# A nanobody against an EfeO-type cupredoxin-like domain

The target is an EfeO-type cupredoxin-like domain-containing protein from a Thermoleophilaceae bacterium.

Target sequence: MPLQITGVITDRSVTISPDGFGAGPVVITIANETKDSHTLTLEGPRVSERVGPINPADTAAIQKTLPEGEYTVTTATANDEGDIDPGKIKVGPERESGSGELLLP

Starting nanobody, numbered sequentially: QVKLEESGGGSVQAGGSLRLSCAASGHTSNAIAMGWFRQVPGKEREGVARILIAIGRPWYADSVRDRFTISQDNAKNTVYLQMNSLKLEDTAIYYCTLSLLTLSGGPVTATVWGQGTQVTVSS

The predicted pose of the binder on its target:
Amino acid sequence: MPLQITGVITDRSVTISPDGFGAGPVVITIANETKDSHTLTLEGPRVSERVGPINPADTAAIQKTLPEGEYTVTTATANDEGDIDPGKIKVGPERESGSGELLLP
Amino acid sequence: QVKLEESGGGSVQAGGSLRLSCAASGHTSNAIAMGWFRQVPGKEREGVARILIAIGRPWYADSVRDRFTISQDNAKNTVYLQMNSLKLEDTAIYYCTLSLLTLSGGPVTATVWGQGTQVTVSS
């Protein structure tokens, strides 16, 4: 049962909600709210996933099992000149199978 | 499978208003976003407005910001686009879109497109 996570690329930053949760399968949906096409990269321990380009007004997703660790979500455009702050995710101990996970609202 | 049914298009004088509706039917439990693109013949489709269903977060193209409002009625699987202060350049075919989360690897979203509804703004 993958945890659903929403990422948004804004002109200032990549925002992630929720940005803290337990290890296990996730689906991260990413919406592009900028005027540029972005390639988004999720990086962390033993994980490097890339999706894109994501065109303006469009969405994409990453489906992955995330082990415990800290992750960054960065974007790049064709010019690679943006000052968009990366998103950060803290992934804690593995979620319990078949139960609800502890999740901040 | 998912189907989109658009309504509310038509002709209006500049400065007028129209309200578009798009109802989704079928297996919509995996829907993550709904919105509109528009296309002027001979040009590429452009995004107009989109709402992220789970969090209700709207987005608008700069050309329509402050004139158009997107809203959702989740009980009816329907989104609305209120189009105010319409301009000649708003004339286009408007397509409803729905982004679905799939269970496949790779890019895990798919986009369903409506049939399009004509909006014509005259002076």

All structures here are computed, and effects on binding are predicted from those models rather than measured.

## CDR3 and the target strand around A60

T109I changes a CDR3 threonine resting against target A60. The mutant is predicted to bind much better and becomes the parent sequence. Isoleucine covers target T59 as well as A60, while binder L103 gains target P2 and V27, and binder P107 gains A61. The larger nonpolar side chain probably seats the loop more snugly.

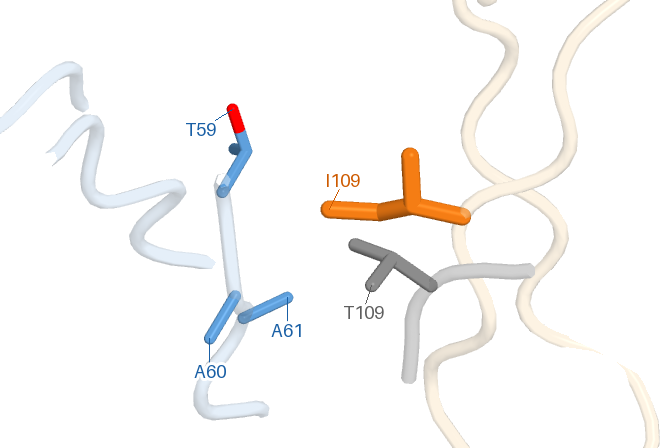
T109I beside target T59, A60 and A61, with the old side chain gray, the new one orange and target residues blue. Here and below, any dashes link polar atoms that lie close in one sampled model; a bond that most other predictions lack is treated as absent in the text.

P107N replaces a proline lying against target A61 and Q63. Binding is far less likely, by the model. Asparagine finds no lasting contact, and binder L103 leaves target P2 and V27, suggesting that proline's ring both fills this spot and shapes the loop.

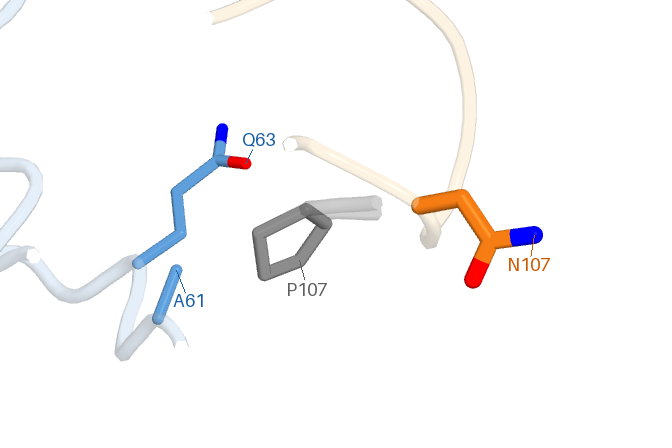
P107N with target A61 and Q63.

## CDR2 and CDR3 across the target's strands

R57Y/V108D alters a CDR2 arginine that lies on target V8 and E33, forming a salt bridge with the latter, and a valine without steady contact. Predicted binding is much worse, and the model cannot place the nanobody reliably. Losing the charge pair is a plausible cause, though the new aspartate may contribute.

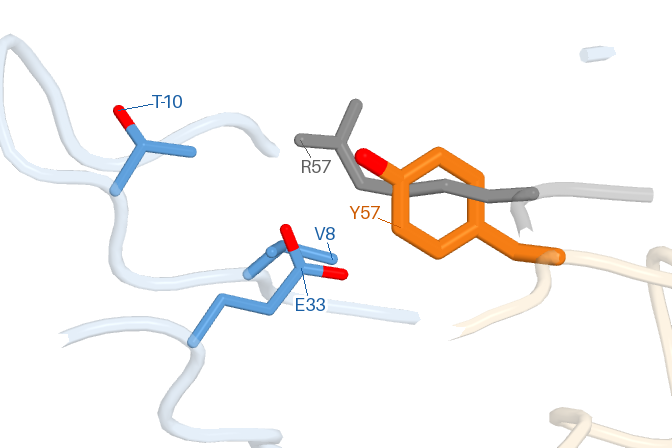
R57Y with target V8, T10 and E33.

L101H changes a leucine touching target V27. This mutant is predicted to bind much worse. Histidine still meets V27 and binder V108 picks up target A61, but binder L103 loses V27 and P107 loses A61 and Q63. A polar ring on this hydrophobic patch seems to unsettle the neighboring loop.

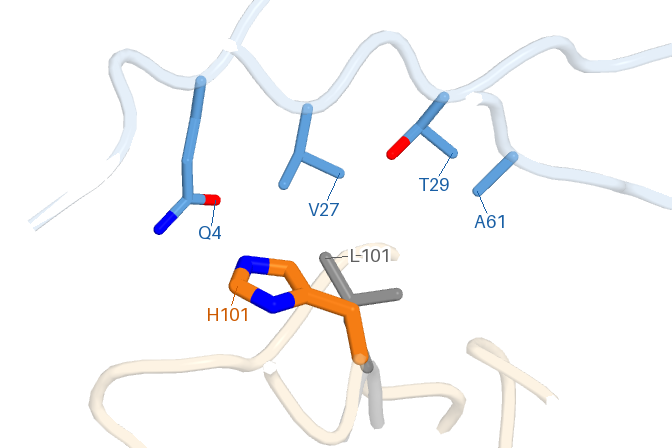
L101H with target Q4, V27, T29 and A61.

In P58G/L103I/G106R, the original proline grazes target E33, the leucine covers P2 and V27, and the glycine brushes Q63. The combination is less likely to bind, by the model. Binder I103 meets target Q63 instead, and neither G58 nor R106 holds a contact. Lost hydrophobic packing or altered backbone flexibility could be responsible.

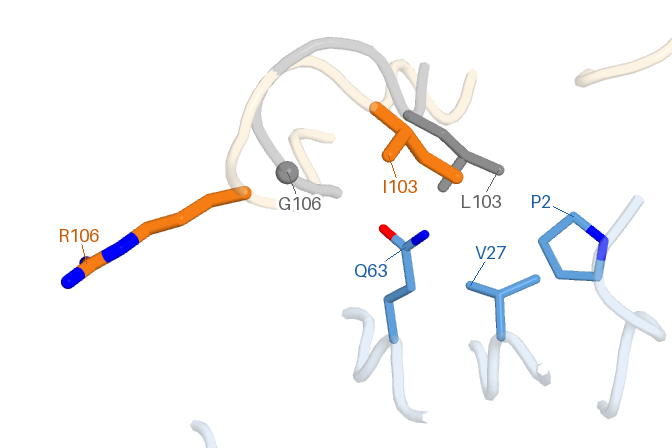
L103I and G106R with target P2, V27 and Q63.

W59Y/P107S replaces a tryptophan against target E33 and the proline on A61 and Q63. The prediction is much worse binding, with no dependable placement. Serine may repeat asparagine's problem at 107, but the smaller aromatic at 59 could also matter.

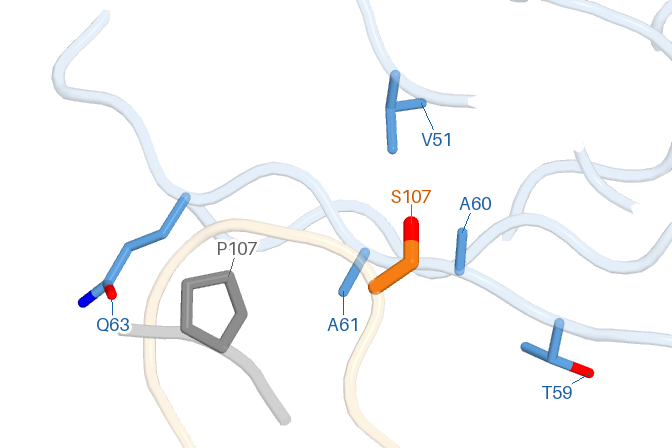
P107S, overlaid on the parent's pose, with target V51, T59, A60, A61 and Q63.

L52F/I109L changes the leucine on target A31 and the isoleucine on T59 and A60. The model finds binding far less likely and settles on no clear arrangement. Both positions stay hydrophobic, so shape may be the problem, at either site.

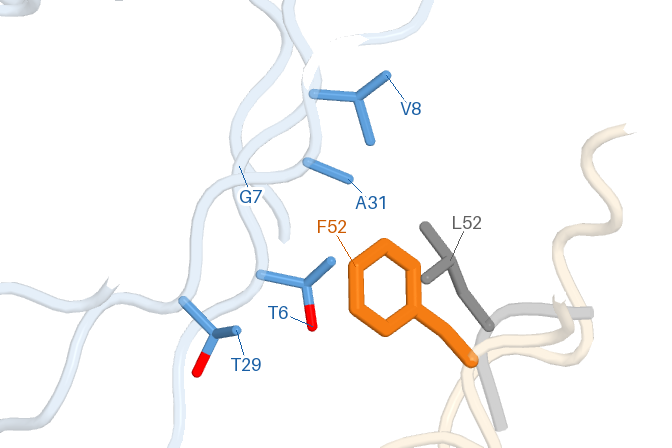
L52F with target T6, G7, V8, T29 and A31.

## CDR3 near target P2, V27 and Q63

L103M swaps the leucine over target P2 and V27 for a flexible, unbranched side chain. It is predicted to bind worse. Methionine keeps V27 but trades P2 for Q63, suggesting that leucine's shape spans P2 and V27 better.

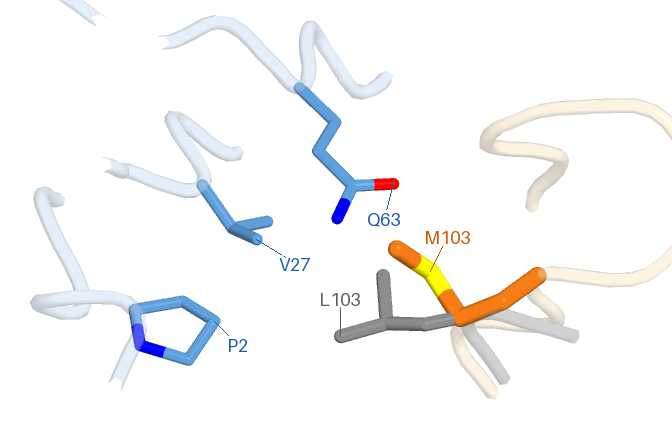
L103M with target P2, V27 and Q63.

L103R/P107L changes that same leucine and the proline against target A61 and Q63. Binding is less likely, by the model. Binder L107 retains proline's contacts, while R103 hydrogen-bonds to target Q63 and touches target L104. Binder L101 also reaches target L104, and binder N30 meets target P105. These gains apparently cannot offset leaving P2 and V27 or losing proline's rigidity.

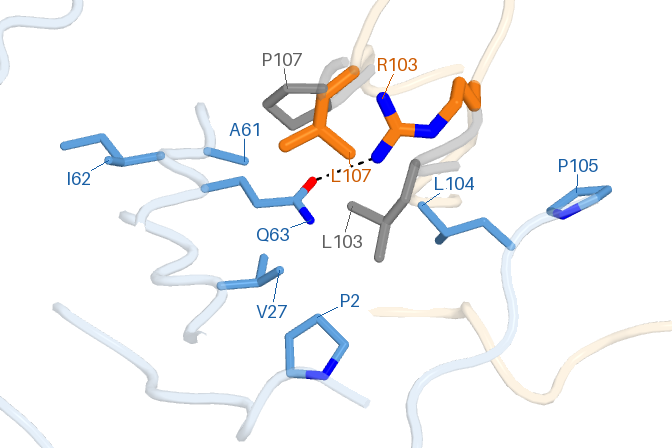
L103R/P107L with target P2, V27, A61, I62, Q63, L104 and P105.

## CDR3 around its contact residues

S99K/T102I/S104R changes binder residues that have no steady target contact in the parent sequence. The mutant is predicted to bind better and becomes the new parent sequence. K99 lies against target T59, while binder I102 and R104 make no persistent contact. Lysine's reach and its charge near target D58 may help, but the mutations are not tested separately.

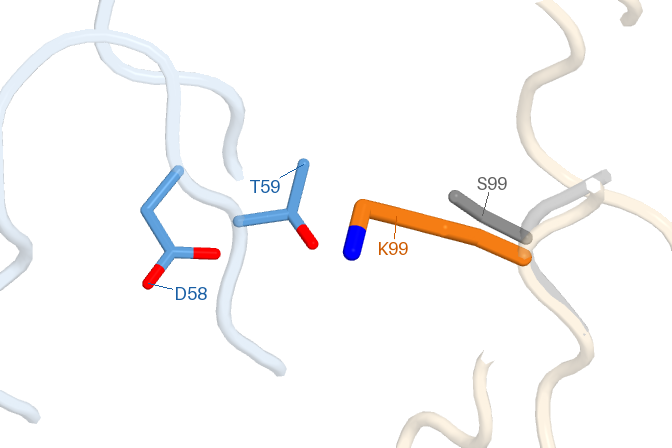
S99K with target D58 and T59.

L100R/A110I also alters residues that do not consistently touch the target. Binding is more likely, by the model, so both mutations join the parent sequence. Neither new side chain engages the target, and binder L101 loses a contact with target T29. The contacts do not explain the gain.

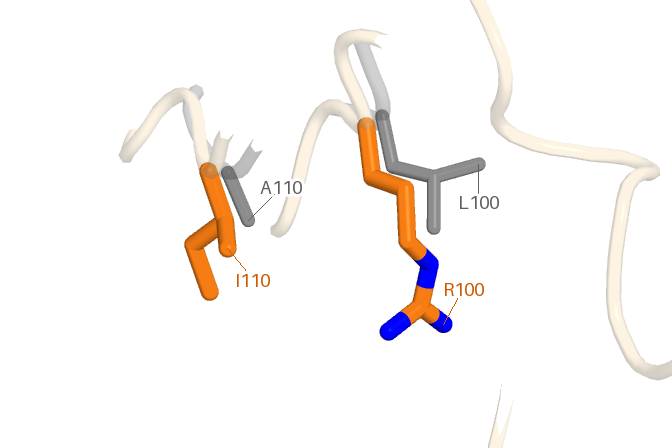
L100R and A110I, with no target residue close enough to draw.

## CDR2 near target T6 and E33, and the base of CDR3

I55F/R57H replaces an isoleucine on target T6 and the arginine on V8 and E33. Much worse binding is predicted, and the nanobody's position is uncertain. Histidine is shorter than arginine and mostly uncharged, so it probably cannot sustain the salt bridge, and phenylalanine may also crowd T6.

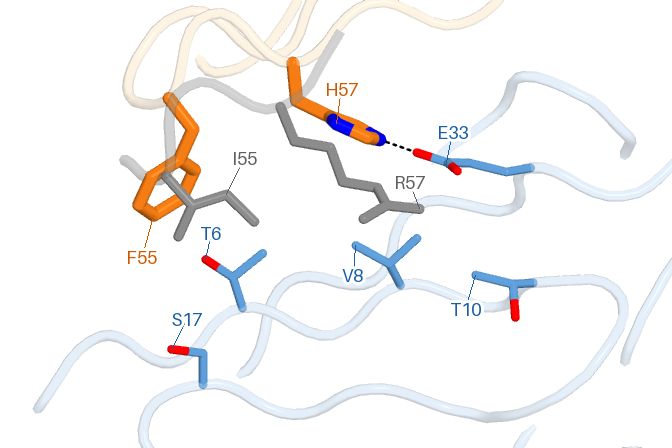
I55F/R57H with target T6, V8, T10, S17 and E33.

G106L/I109V changes the glycine skimming target Q63 and the isoleucine on T59 and A60. The pair is predicted to bind worse. Binder L106 makes no stable contact, V109 reaches only A60, and K99 also loses target T59. Valine may be too short, though replacing glycine could strain the loop.

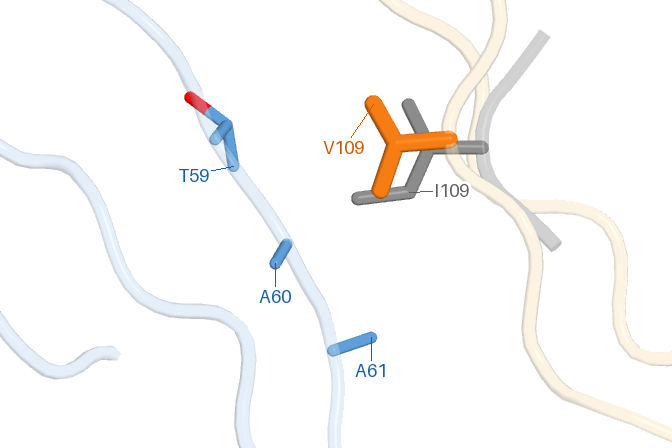
I109V with target T59, A60 and A61.

I55L/K99S/I109S alters the isoleucine on target T6, the lysine that touches T59 and now forms a salt bridge with D58, and the isoleucine on T59 and A60. By the model, this mutant is far less likely to bind. No reliable complex emerges, perhaps because the serines give up both charge and nonpolar surface along that strand.

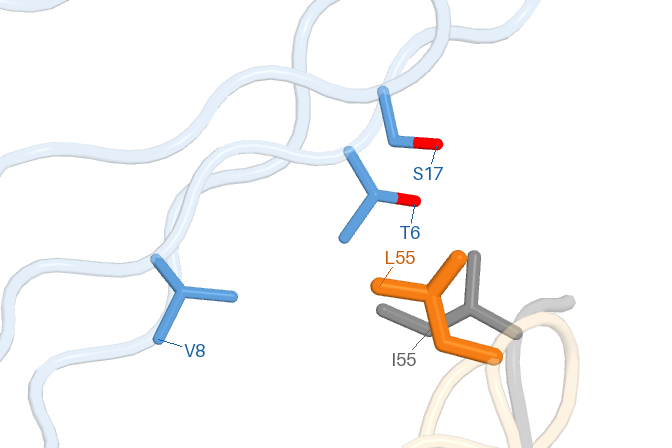
I55L with target T6, V8 and S17.

I55Q/I109L replaces the isoleucines on target T6 and on T59 and A60. It is predicted to bind much worse. Q55 touches and hydrogen-bonds to T6, L109 spans T59 through A61, and binder W59 hydrogen-bonds to the backbone of target E33. However, packing is lost between binder R57 and target E33, K99 and T59, and L103 and V27. The local gains seem to come at the expense of the wider fit.

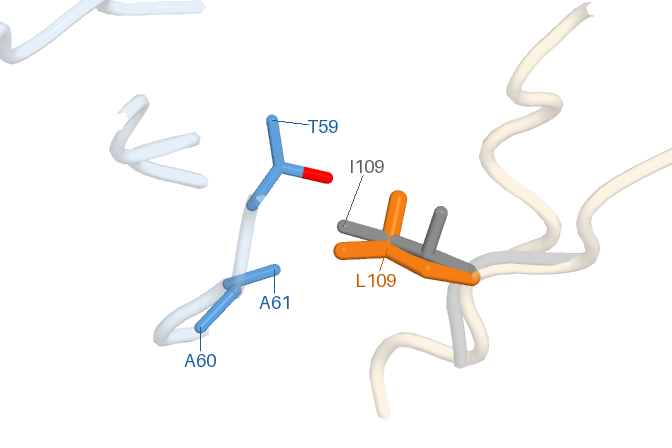
I109L with target T59, A60 and A61.

I55S/R57V/K99F changes the residue on target T6, the arginine on V8 and E33, and the lysine on D58 and T59. The model makes binding far less likely and offers no trustworthy pose. Neither valine nor phenylalanine can pair with an acidic residue, a likely part of the cost.

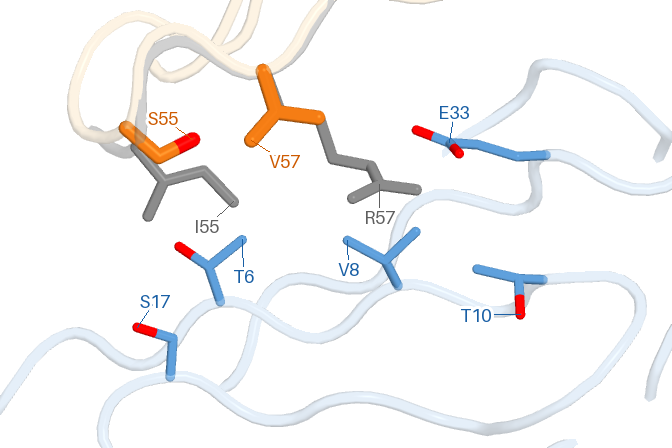
I55S and R57V, overlaid on the parent's pose, with target T6, V8, T10, S17 and E33.

L52G/R57A/L101F alters the leucine on target A31, the arginine on V8 and E33, and the leucine on V27. Predicted binding is much worse, without a well-defined placement. Glycine and alanine strip side-chain surface and charge from CDR2, which may suffice regardless of phenylalanine's fit.

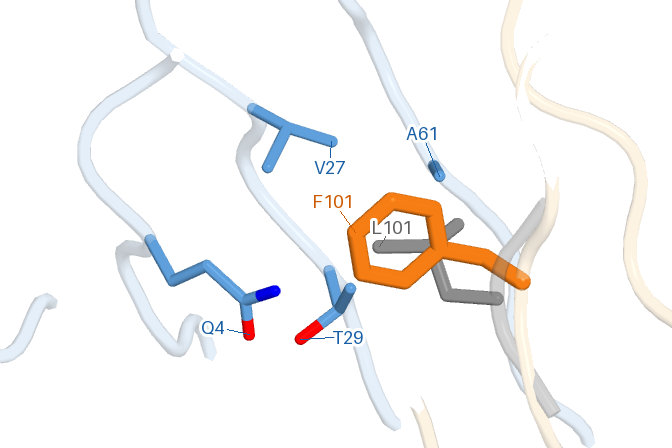
L101F, overlaid on the parent's pose, with target Q4, V27, T29 and A61.

## The whole interface

The best design carries S99K/L100R/T102I/S104R/T109I/A110I. It has a confidently modelled interface and is predicted to bind much better than the starting nanobody.

Final sequence: QVKLEESGGGSVQAGGSLRLSCAASGHTSNAIAMGWFRQVPGKEREGVARILIAIGRPWYADSVRDRFTISQDNAKNTVYLQMNSLKLEDTAIYYCTLKRLILRGGPVIITVWGQGTQVTVSS

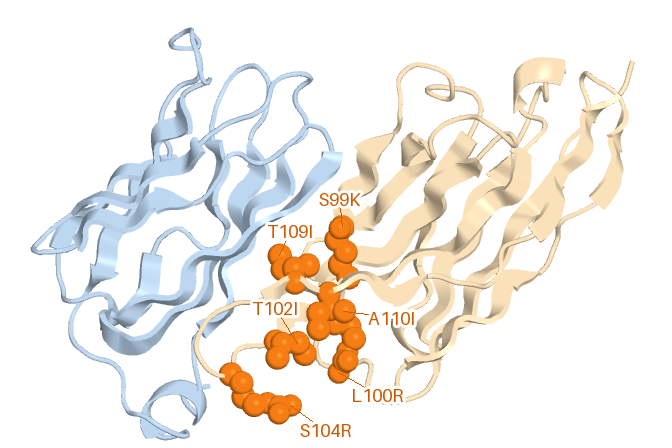
The final complex, with the target pale blue, the binder pale orange and side chains that differ from the start as orange spheres.

The predictions favor a closely fitted nonpolar CDR3 against the target's strands: isoleucine at 109 on T59 and A60, proline at 107 on A61 through Q63, and leucines at 101 and 103 on V27, with L103 also reaching P2 and Q63. These preferences have the most direct support, from single mutations. Binder I32, L52, I55 and W59 extend the packing over target T29, A31, T6, E33 and A57, though none is changed alone.

The favored design also pairs charges: binder R50 and R57 with target E33, binder K99 with target D58, and binder D62 with target K35. Every mutant lacking R57 is predicted to bind much worse, although each carries other mutations too.

The predictions argue against histidine at 101, small polar residues at 107 or 109, and trading the packing of I55 or L103 for a hydrogen bond. Even conservative changes such as L103M can lower predicted binding, so this surface appears to need the right side-chain shape as well as hydrophobicity.